# Side-chain swaps in a minibinder against a Lacrimispora DUF3788 protein

A tryptophan on a beta strand marked this site on the target, a DUF3788 domain-containing protein from Lacrimispora sp. It shared the surface with tyrosines, a methionine, a cysteine and three arginines.

Target sequence: MYERLLDKSIRPNITNMIEWCGESGTLFTELKQFMTEVKNAQNEIRFPYGNGYGWCVTYRKNQKLLCDVFPECGALNVMLRLSDDSFQKAYSSLTQYTQEQIDARYPCGNGGWIHDRITNKKHLDDIMKLLALK

Starting minibinder, 89 residues: MKIEELSKEEVEKKLREYVEKIENEKLSNKEQDEIFLDIKKLVERLNEVFSGELNEKQRELIKQFLFFSKFSSDLESAKEILKMYFAAQ

Here is the predicted structure of the unmutated complex.
Amino acid sequence: MYERLLDKSIRPNITNMIEWCGESGTLFTELKQFMTEVKNAQNEIRFPYGNGYGWCVTYRKNQKLLCDVFPECGALNVMLRLSDDSFQKAYSSLTQYTQEQIDARYPCGNGGWIHDRITNKKHLDDIMKLLALK
Amino acid sequence: MKIEELSKEEVEKKLREYVEKIENEKLSNKEQDEIFLDIKKLVERLNEVFSGELNEKQRELIKQFLFFSKFSSDLESAKEILKMYFAAQ
Repeated sequence: MYERLLDKSIRPNITNMIEWCGESGTLFTELKQFMTEVKNAQNEIRFPYGNGYGWCVTYRKNQKLLCDVFPECGALNVMLRLSDDSFQKAYSSLTQYTQEQIDARYPCGNGGWIHDRITNKKHLDDIMKLLALK
Repeated sequence: MKIEELSKEEVEKKLREYVEKIENEKLSNKEQDEIFLDIKKLVERLNEVFSGELNEKQRELIKQFLFFSKFSSDLESAKEILKMYFAAQ
């Protein structure tokens, strides 16, 4: 359940990742389109954190990491950092699910990290609202 | 000079140099990854060898860095933590 692509010797392409997401493949595609067309981010397929995390797409703009997106069987998982102020600006506009991820964020300076599993459009919309603040 | 031979002051000097580099230079994706790994090793040395010479705020900040470095290589987060680390002296 929610298995990741963990074999470093088998590099996926974007199509492989979309297929791996299954029914959430359309969400993966929509997020990629948002990151490319709205955030003007560059993407790179990476295996950066070992077998605990697996293959991901890393999105960067102007030397800044915006997020890492991990395809999972049936889902995608987005890892991102925002300042505490940015999380608070968006908070009341988000679903309870996303608010709970923010509440449990890992502190990092004046902000924090969230690891947000996305399986539906409402949760994707939440993460795109957060990414818009980066 | 190898990281294992650096004094606390030499580690901190290198970390300050990386903060300036991140702020002032355009870095390729490869350069960003390499710099992050070097910062991680320097911060690991602060934690492993010099933690007793750090104040409570500095120790908290390097703990935050080492935790997120398990799942991220974000230079902006590294830079922000390091700037707070130096401001806490």

The structures and binding effects described here were all predicted, and none was measured.

In the starting model, binder F68 on helix 3 and F71, S72 and D74 in the following loop gathered around that tryptophan, target W113. Binder helix 2 faced target E44, R46 and R60, while helix 4 met target R81 and the stretch from C108 to N110. Each round changed the binder, starting from the running best.

## Round 1: D to W at position 33

This helix 2 swap was predicted to weaken binding greatly. Binder D33 had formed salt bridges with target R46 and R60, and the variant could not be placed reliably. A bulky, neutral indole was probably a poor substitute for a small carboxylate pairing with two arginines.

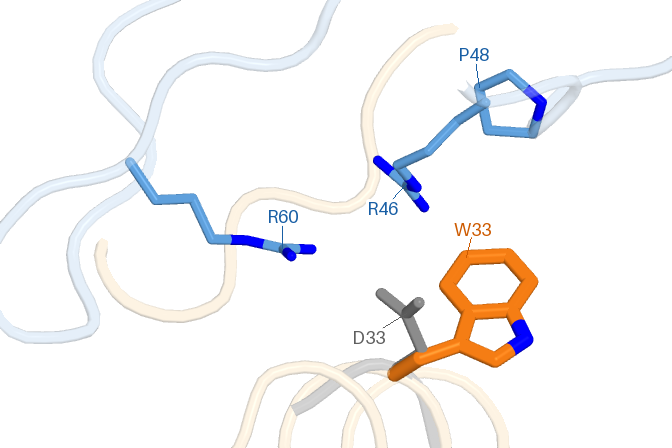
D to W at position 33 overlaid on the earlier pose, with the old side chain gray, the new one orange, and target R46, P48 and R60 blue. Here and below, any dashes link polar atoms that lie close in one sampled model; the text follows the consensus of the predictions, so the two can differ.

## Round 2: N to E at position 29

Glutamate made a far poorer predicted binder. Binder N29, also on helix 2, had hydrogen bonded to target E44 and R60, and no dependable binding mode emerged after the swap. An amide can both donate and accept hydrogen bonds, whereas a carboxylate only accepts and may have repelled E44.

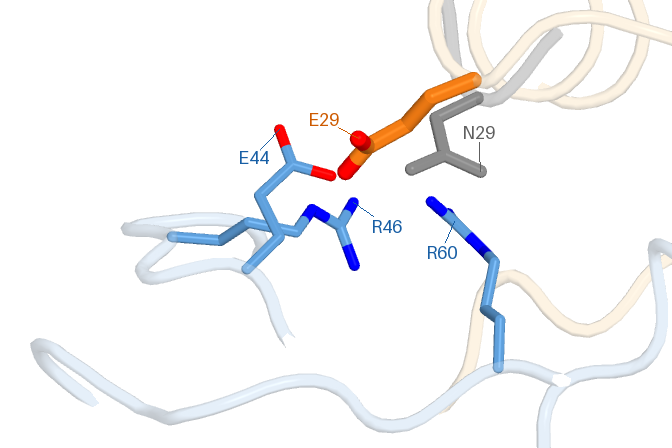
N to E at position 29 overlaid on the earlier pose, beside target E44, R46 and R60.

## Round 3: S to A at position 72

This loop swap was expected to help, and it joined the running best. Binder S72 had rested against target W113, and alanine kept that contact while also reaching target M79. Removing the hydroxyl plausibly suited these largely nonpolar neighbours.

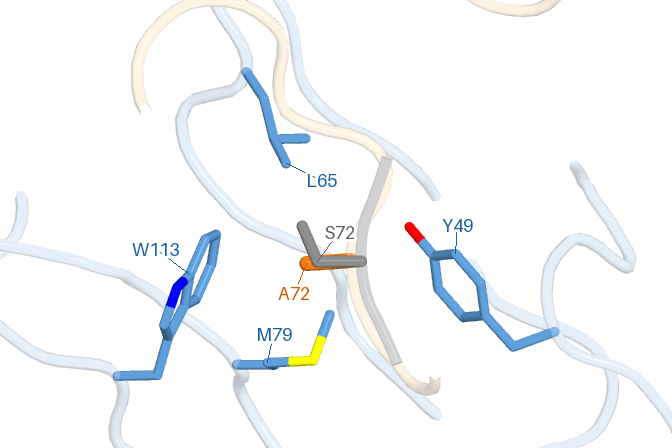
S to A at position 72, with target Y49, L65, M79 and W113.

## Round 4: L to I at position 27, D to E at position 33, S to A at position 69

The trio underperformed badly in silico. Previously, the backbone of binder loop residue L27 had hydrogen bonded to target Q63, binder D33 had paired with target R46 and R60, and binder S69 on helix 3 had grazed target Y49. The variant had no trustworthy pose. A longer acid may have upset the salt bridges, but no single swap could be blamed.

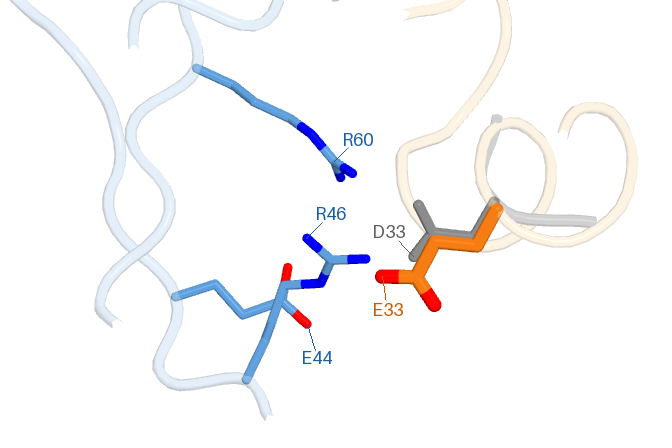
D to E at position 33 overlaid on the earlier pose, near target E44, R46 and R60.

## Round 5: E to D at position 76

Predicted binding was essentially unchanged, so the running best kept glutamate. Binder E76 on helix 4 had lain against target K64, which the shorter aspartate only brushed. That contact apparently mattered little, at least with the charge preserved.

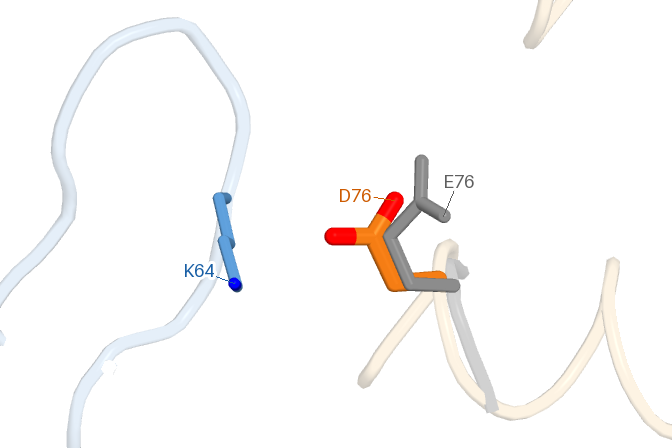
E to D at position 76, next to target K64.

## Round 6: S to Y at position 77

Tyrosine was far inferior by the score. Binder S77 on helix 4 had sat just within reach of target R81, C108 and W113. The variant found no convincing placement, perhaps because the space there was too tight for a ring.

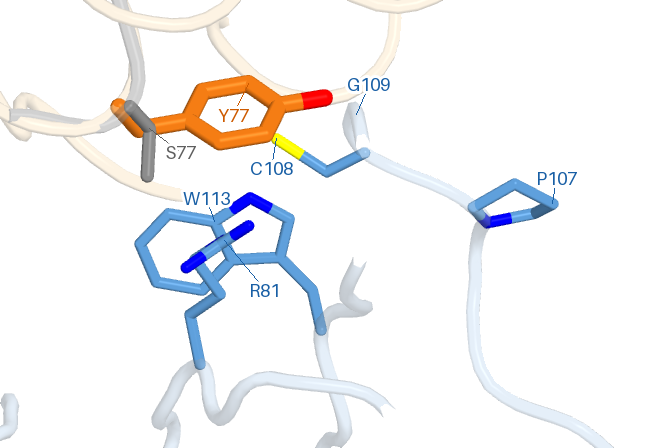
S to Y at position 77 overlaid on the earlier pose, among target R81, C108 and W113.

## Round 7: I to E at position 81

This helix 4 swap was expected to hurt severely. Binder I81 had covered target C108, and with glutamate the arrangement of the complex became uncertain. The likely cost was putting a charge where a hydrophobic contact had been.

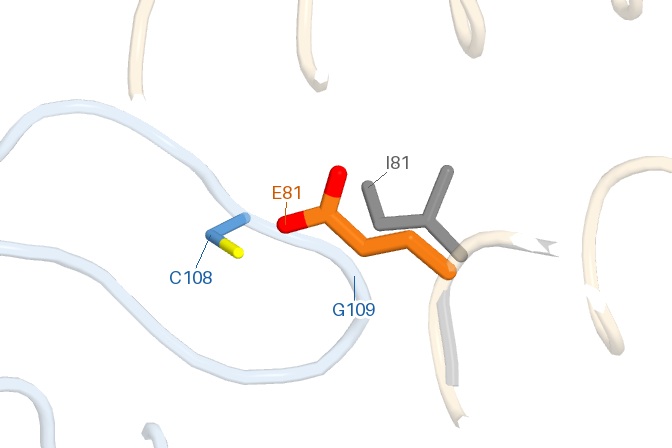
I to E at position 81 overlaid on the earlier pose, by target C108 and G109.

## Round 8: F to V at position 68

Valine gave a better predicted binder and was carried forward. From helix 3, it touched target C108 and W113 just as phenylalanine had. Binder F71 now reached target Y106, and binder S73 picked up hydrogen bonds to target R46 and Y49, although binder E80 lost one to the backbone of target N110. The smaller side chain may have let the neighbouring loop settle more closely.

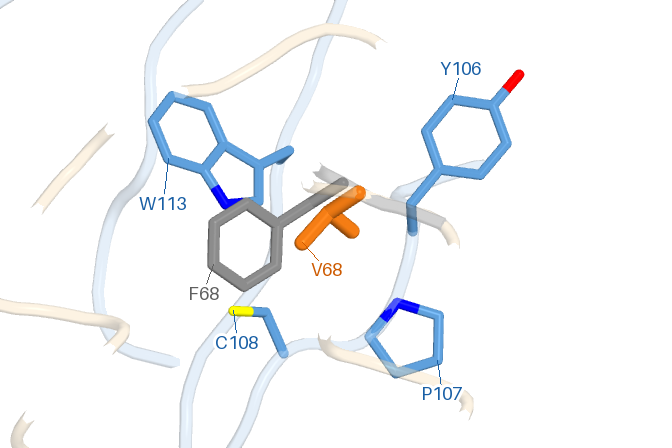
F to V at position 68, with target Y106, P107, C108 and W113.

## Round 9: A to R at position 72

Arginine was predicted to weaken binding sharply. Binder A72 had sat directly against target W113, and the variant yielded no reliable complex. Since serine had fitted and alanine had done better, this spot probably lacked room for a long, charged chain.

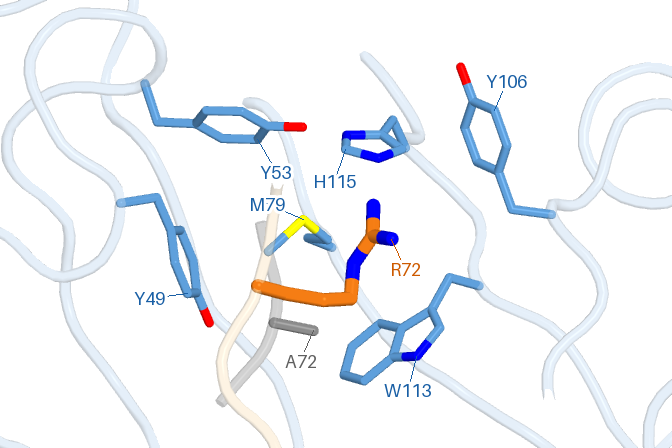
A to R at position 72, among target Y49, Y53, M79 and W113.

## Round 10: F to W at position 71

Tryptophan outperformed phenylalanine in silico and entered the running best. Both rings contacted target Y53, M79, Y106, W113 and H115. Elsewhere, binder L27 gained packing against target Q63, and binder V68 lost touch with target C108. The unchanged partners at position 71 did not explain the gain, though the larger indole may have filled this aromatic pocket more completely.

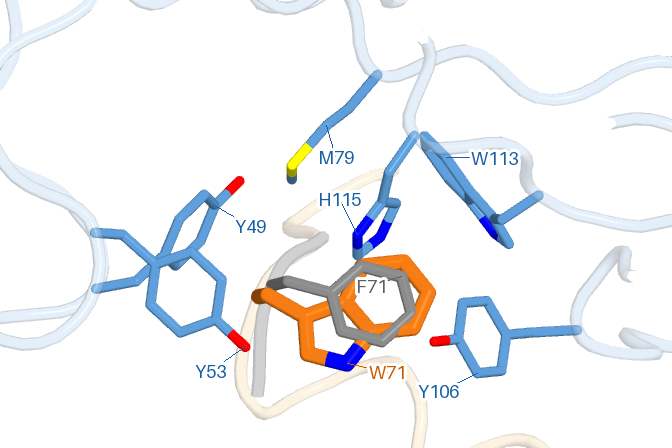
F to W at position 71, with target Y53, M79, Y106, W113 and H115.

## Round 11: W to T at position 71

The result was a much poorer predicted binder. Threonine still touched target Y53, M79 and H115, but lost Y106 and W113. Its new backbone hydrogen bond to target Y49 did not compensate, nor did added contacts from binder V68 to target Y106 and C108. The pocket seemed to reward a broad ring.

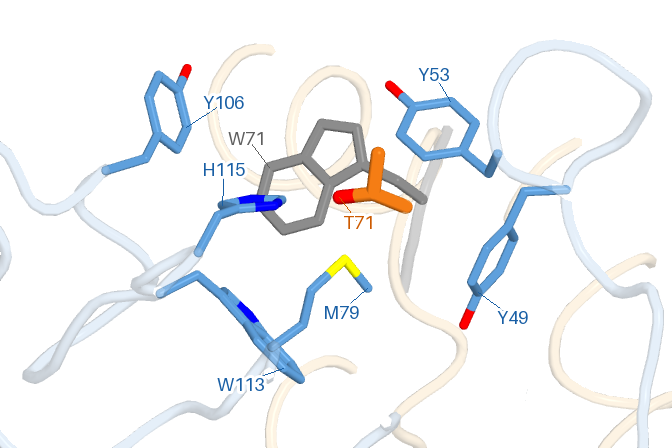
W to T at position 71, with target Y49, Y53, M79, Y106, W113 and H115.

## Round 12: S to W at position 77

This swap was expected to hurt considerably. Binder S77 had by now been leaning on target R81, and tryptophan extended that contact to C108 and W113, while binder N29 lost its hydrogen bond to target E44. As with tyrosine, the bulk may have disturbed how the binder sat, despite the extra contacts.

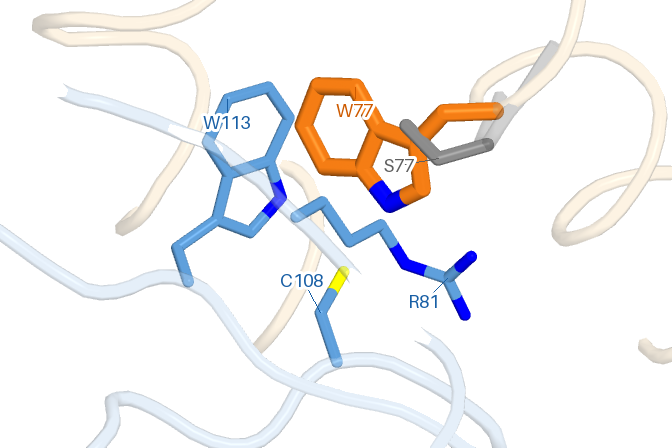
S to W at position 77, against target R81, C108 and W113.

## Round 13: L to F at position 27, Q to N at position 64, W to F at position 71

Together these were greatly inferior by the score. Binder F27 preserved leucine's contacts with target Q63. On helix 3, binder Q64 had touched target P107 and C108 and hydrogen bonded to the G109 backbone, whereas the shorter asparagine bonded only to the P107 backbone. Binder F71 gave up target Y106.

Binder K26 and V68 gained contacts, while N29, I81 and M84 lost some. Undoing round 10 probably contributed, but the effects could not be separated.

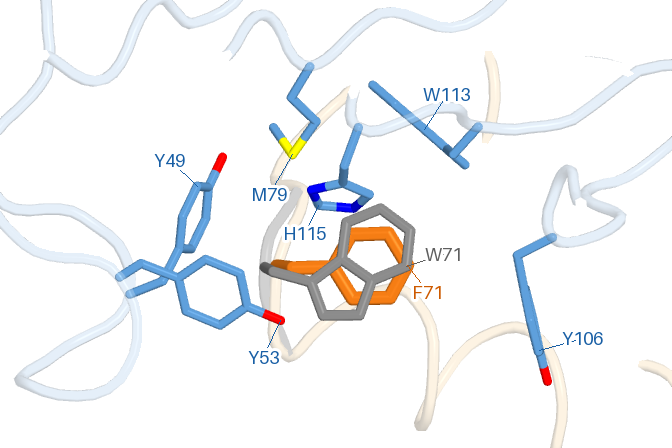
W to F at position 71, with target Y53, M79, Y106, W113 and H115.

## Round 14: K to Q at position 26, N to A at position 29, I to K at position 81

This set underperformed heavily in silico and gave no credible pose. Binder K26, in a loop, had only skimmed target Q63, so the other swaps were likelier culprits. Alanine could not make binder N29's side-chain bonds to target E44 and R60, and lysine put a charge where binder I81 had met target C108. Neither was tested alone.

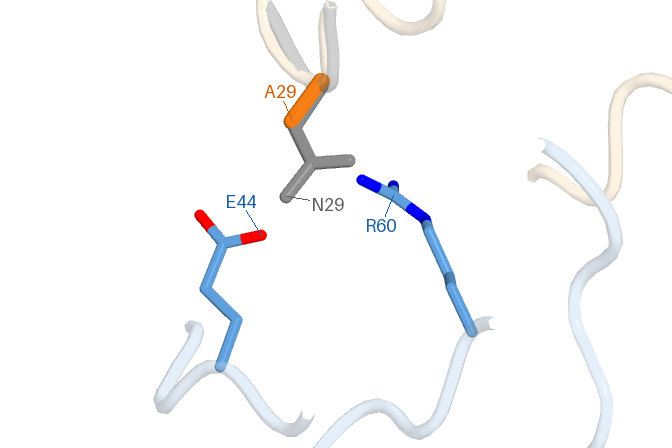
N to A at position 29 overlaid on the earlier pose, facing target E44 and R60.

## Round 15: Q to R at position 64

The swap was predicted to weaken binding by a wide margin. Binder Q64 had fitted against target P107, C108 and the G109 backbone, and the variant could not be positioned with confidence. Arginine may have been too long, or unwelcome near the positive charge of target R81.

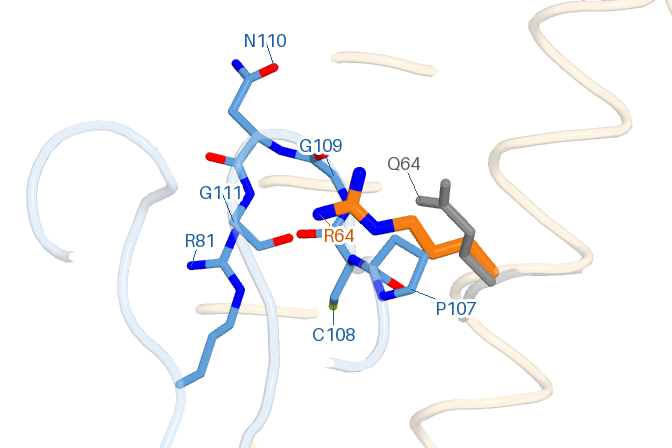
Q to R at position 64 overlaid on the earlier pose, near target R81, P107, C108 and G109.

## Round 16: N to Q at position 29

Glutamine came out about level by the score, and asparagine stayed. Binder Q29 kept the hydrogen bond and packing with target R60 but dropped the bond to E44, and binder D33 lost its salt bridge to R60. This suggested that losing the E44 bond was not enough to explain the results of rounds 12 and 13.

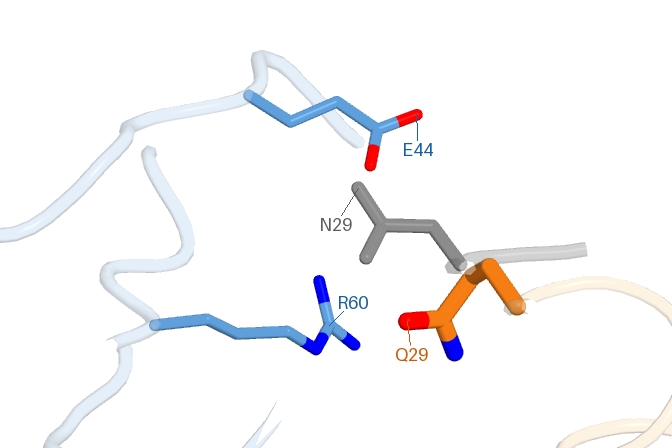
N to Q at position 29, beside target E44 and R60.

## Round 17: I to F at position 81

Phenylalanine made a far poorer predicted binder. Where binder I81 had touched target C108, the ring found no lasting partner. Hydrogen bonds from binder N29 to target E44 and from binder Q64 to the target G109 backbone also disappeared. Shape apparently mattered here as well as hydrophobicity.

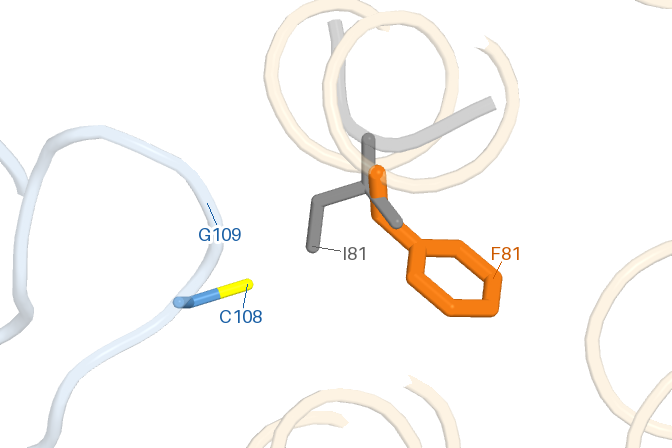
I to F at position 81, by target C108 and G109.

## Round 18: E to K at position 80

Reversing this charge on helix 4 was expected to hurt greatly. Binder E80 had formed a salt bridge with target R81, and the lysine variant had no well-defined placement. Turning attraction into repulsion was the simplest explanation.

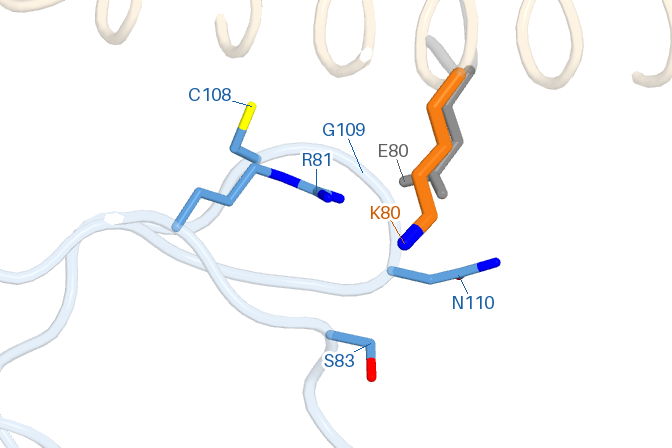
E to K at position 80 overlaid on the earlier pose, near target R81, S83 and N110.

## Round 19: F to I at position 67, V to I at position 68, E to D at position 80

This combination was predicted to strengthen binding and became the running best. On helix 3, binder I67 kept the contact with target Y106, and binder I68 reached target C108 as well as W113. Binder D80 retained the salt bridge to target R81 and also packed against it.

Binder Q32 gained a hydrogen bond to the target Q63 backbone, and binder E76 met target K64. Binder S77 traded packing against target R81 for a hydrogen bond to W113, and binder L27 lost its packing against target Q63. The fit may have become snugger overall, but no swap could be credited individually.

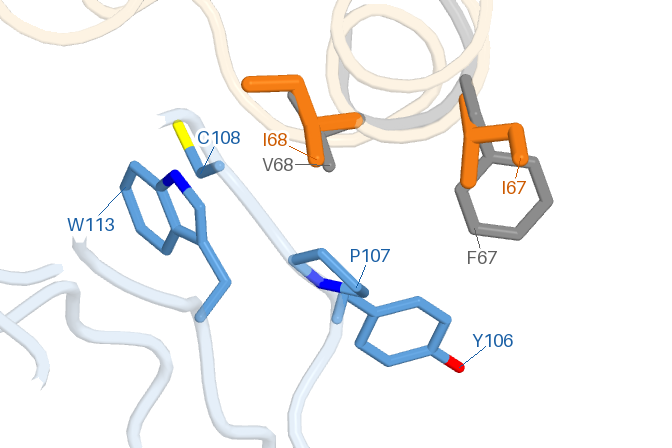
V to I at position 68 and F to I at position 67, with target Y106, P107, C108 and W113.

## The resulting design

The round 19 design was the best overall and a far better predicted binder than the start, with a confidently modelled interface. It carried I67, I68, W71, A72 and D80.

Final sequence: MKIEELSKEEVEKKLREYVEKIENEKLSNKEQDEIFLDIKKLVERLNEVFSGELNEKQRELIKQFLIISKWASDLESAKDILKMYFAAQ

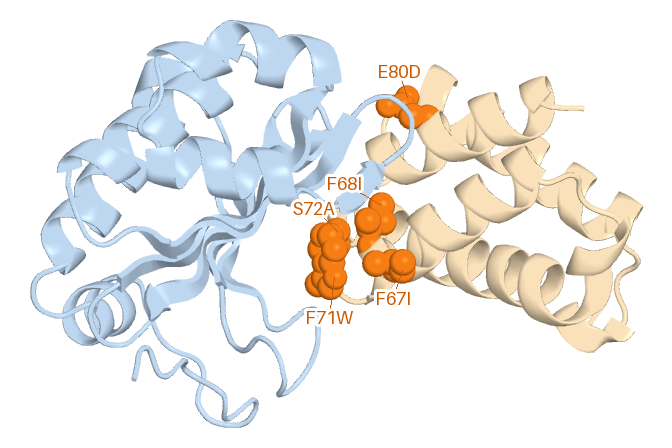
The whole final complex, with the target pale blue, the binder pale orange, and side chains that differ from the start as orange spheres.

## What this target wanted from a binder

Around target W113, the predictions favored a large aromatic at binder position 71, with tryptophan the best of those tried, and small residues nearby: alanine at 72 and serine at 77. Branched aliphatic side chains suited binder positions 68 and 81, next to target C108.

Among the polar contacts, they favored aspartate at binder position 33 for target R46 and R60, an acid at 80 for target R81, a neutral amide at 29 for target R60, and glutamine at 64 for the target G109 backbone.

The binder changes to avoid, by these predictions, were aromatic rings at 33, 77 or 81, a small residue at 71, glutamate at 29 or 81, and long, positively charged side chains at 64, 72 or 80.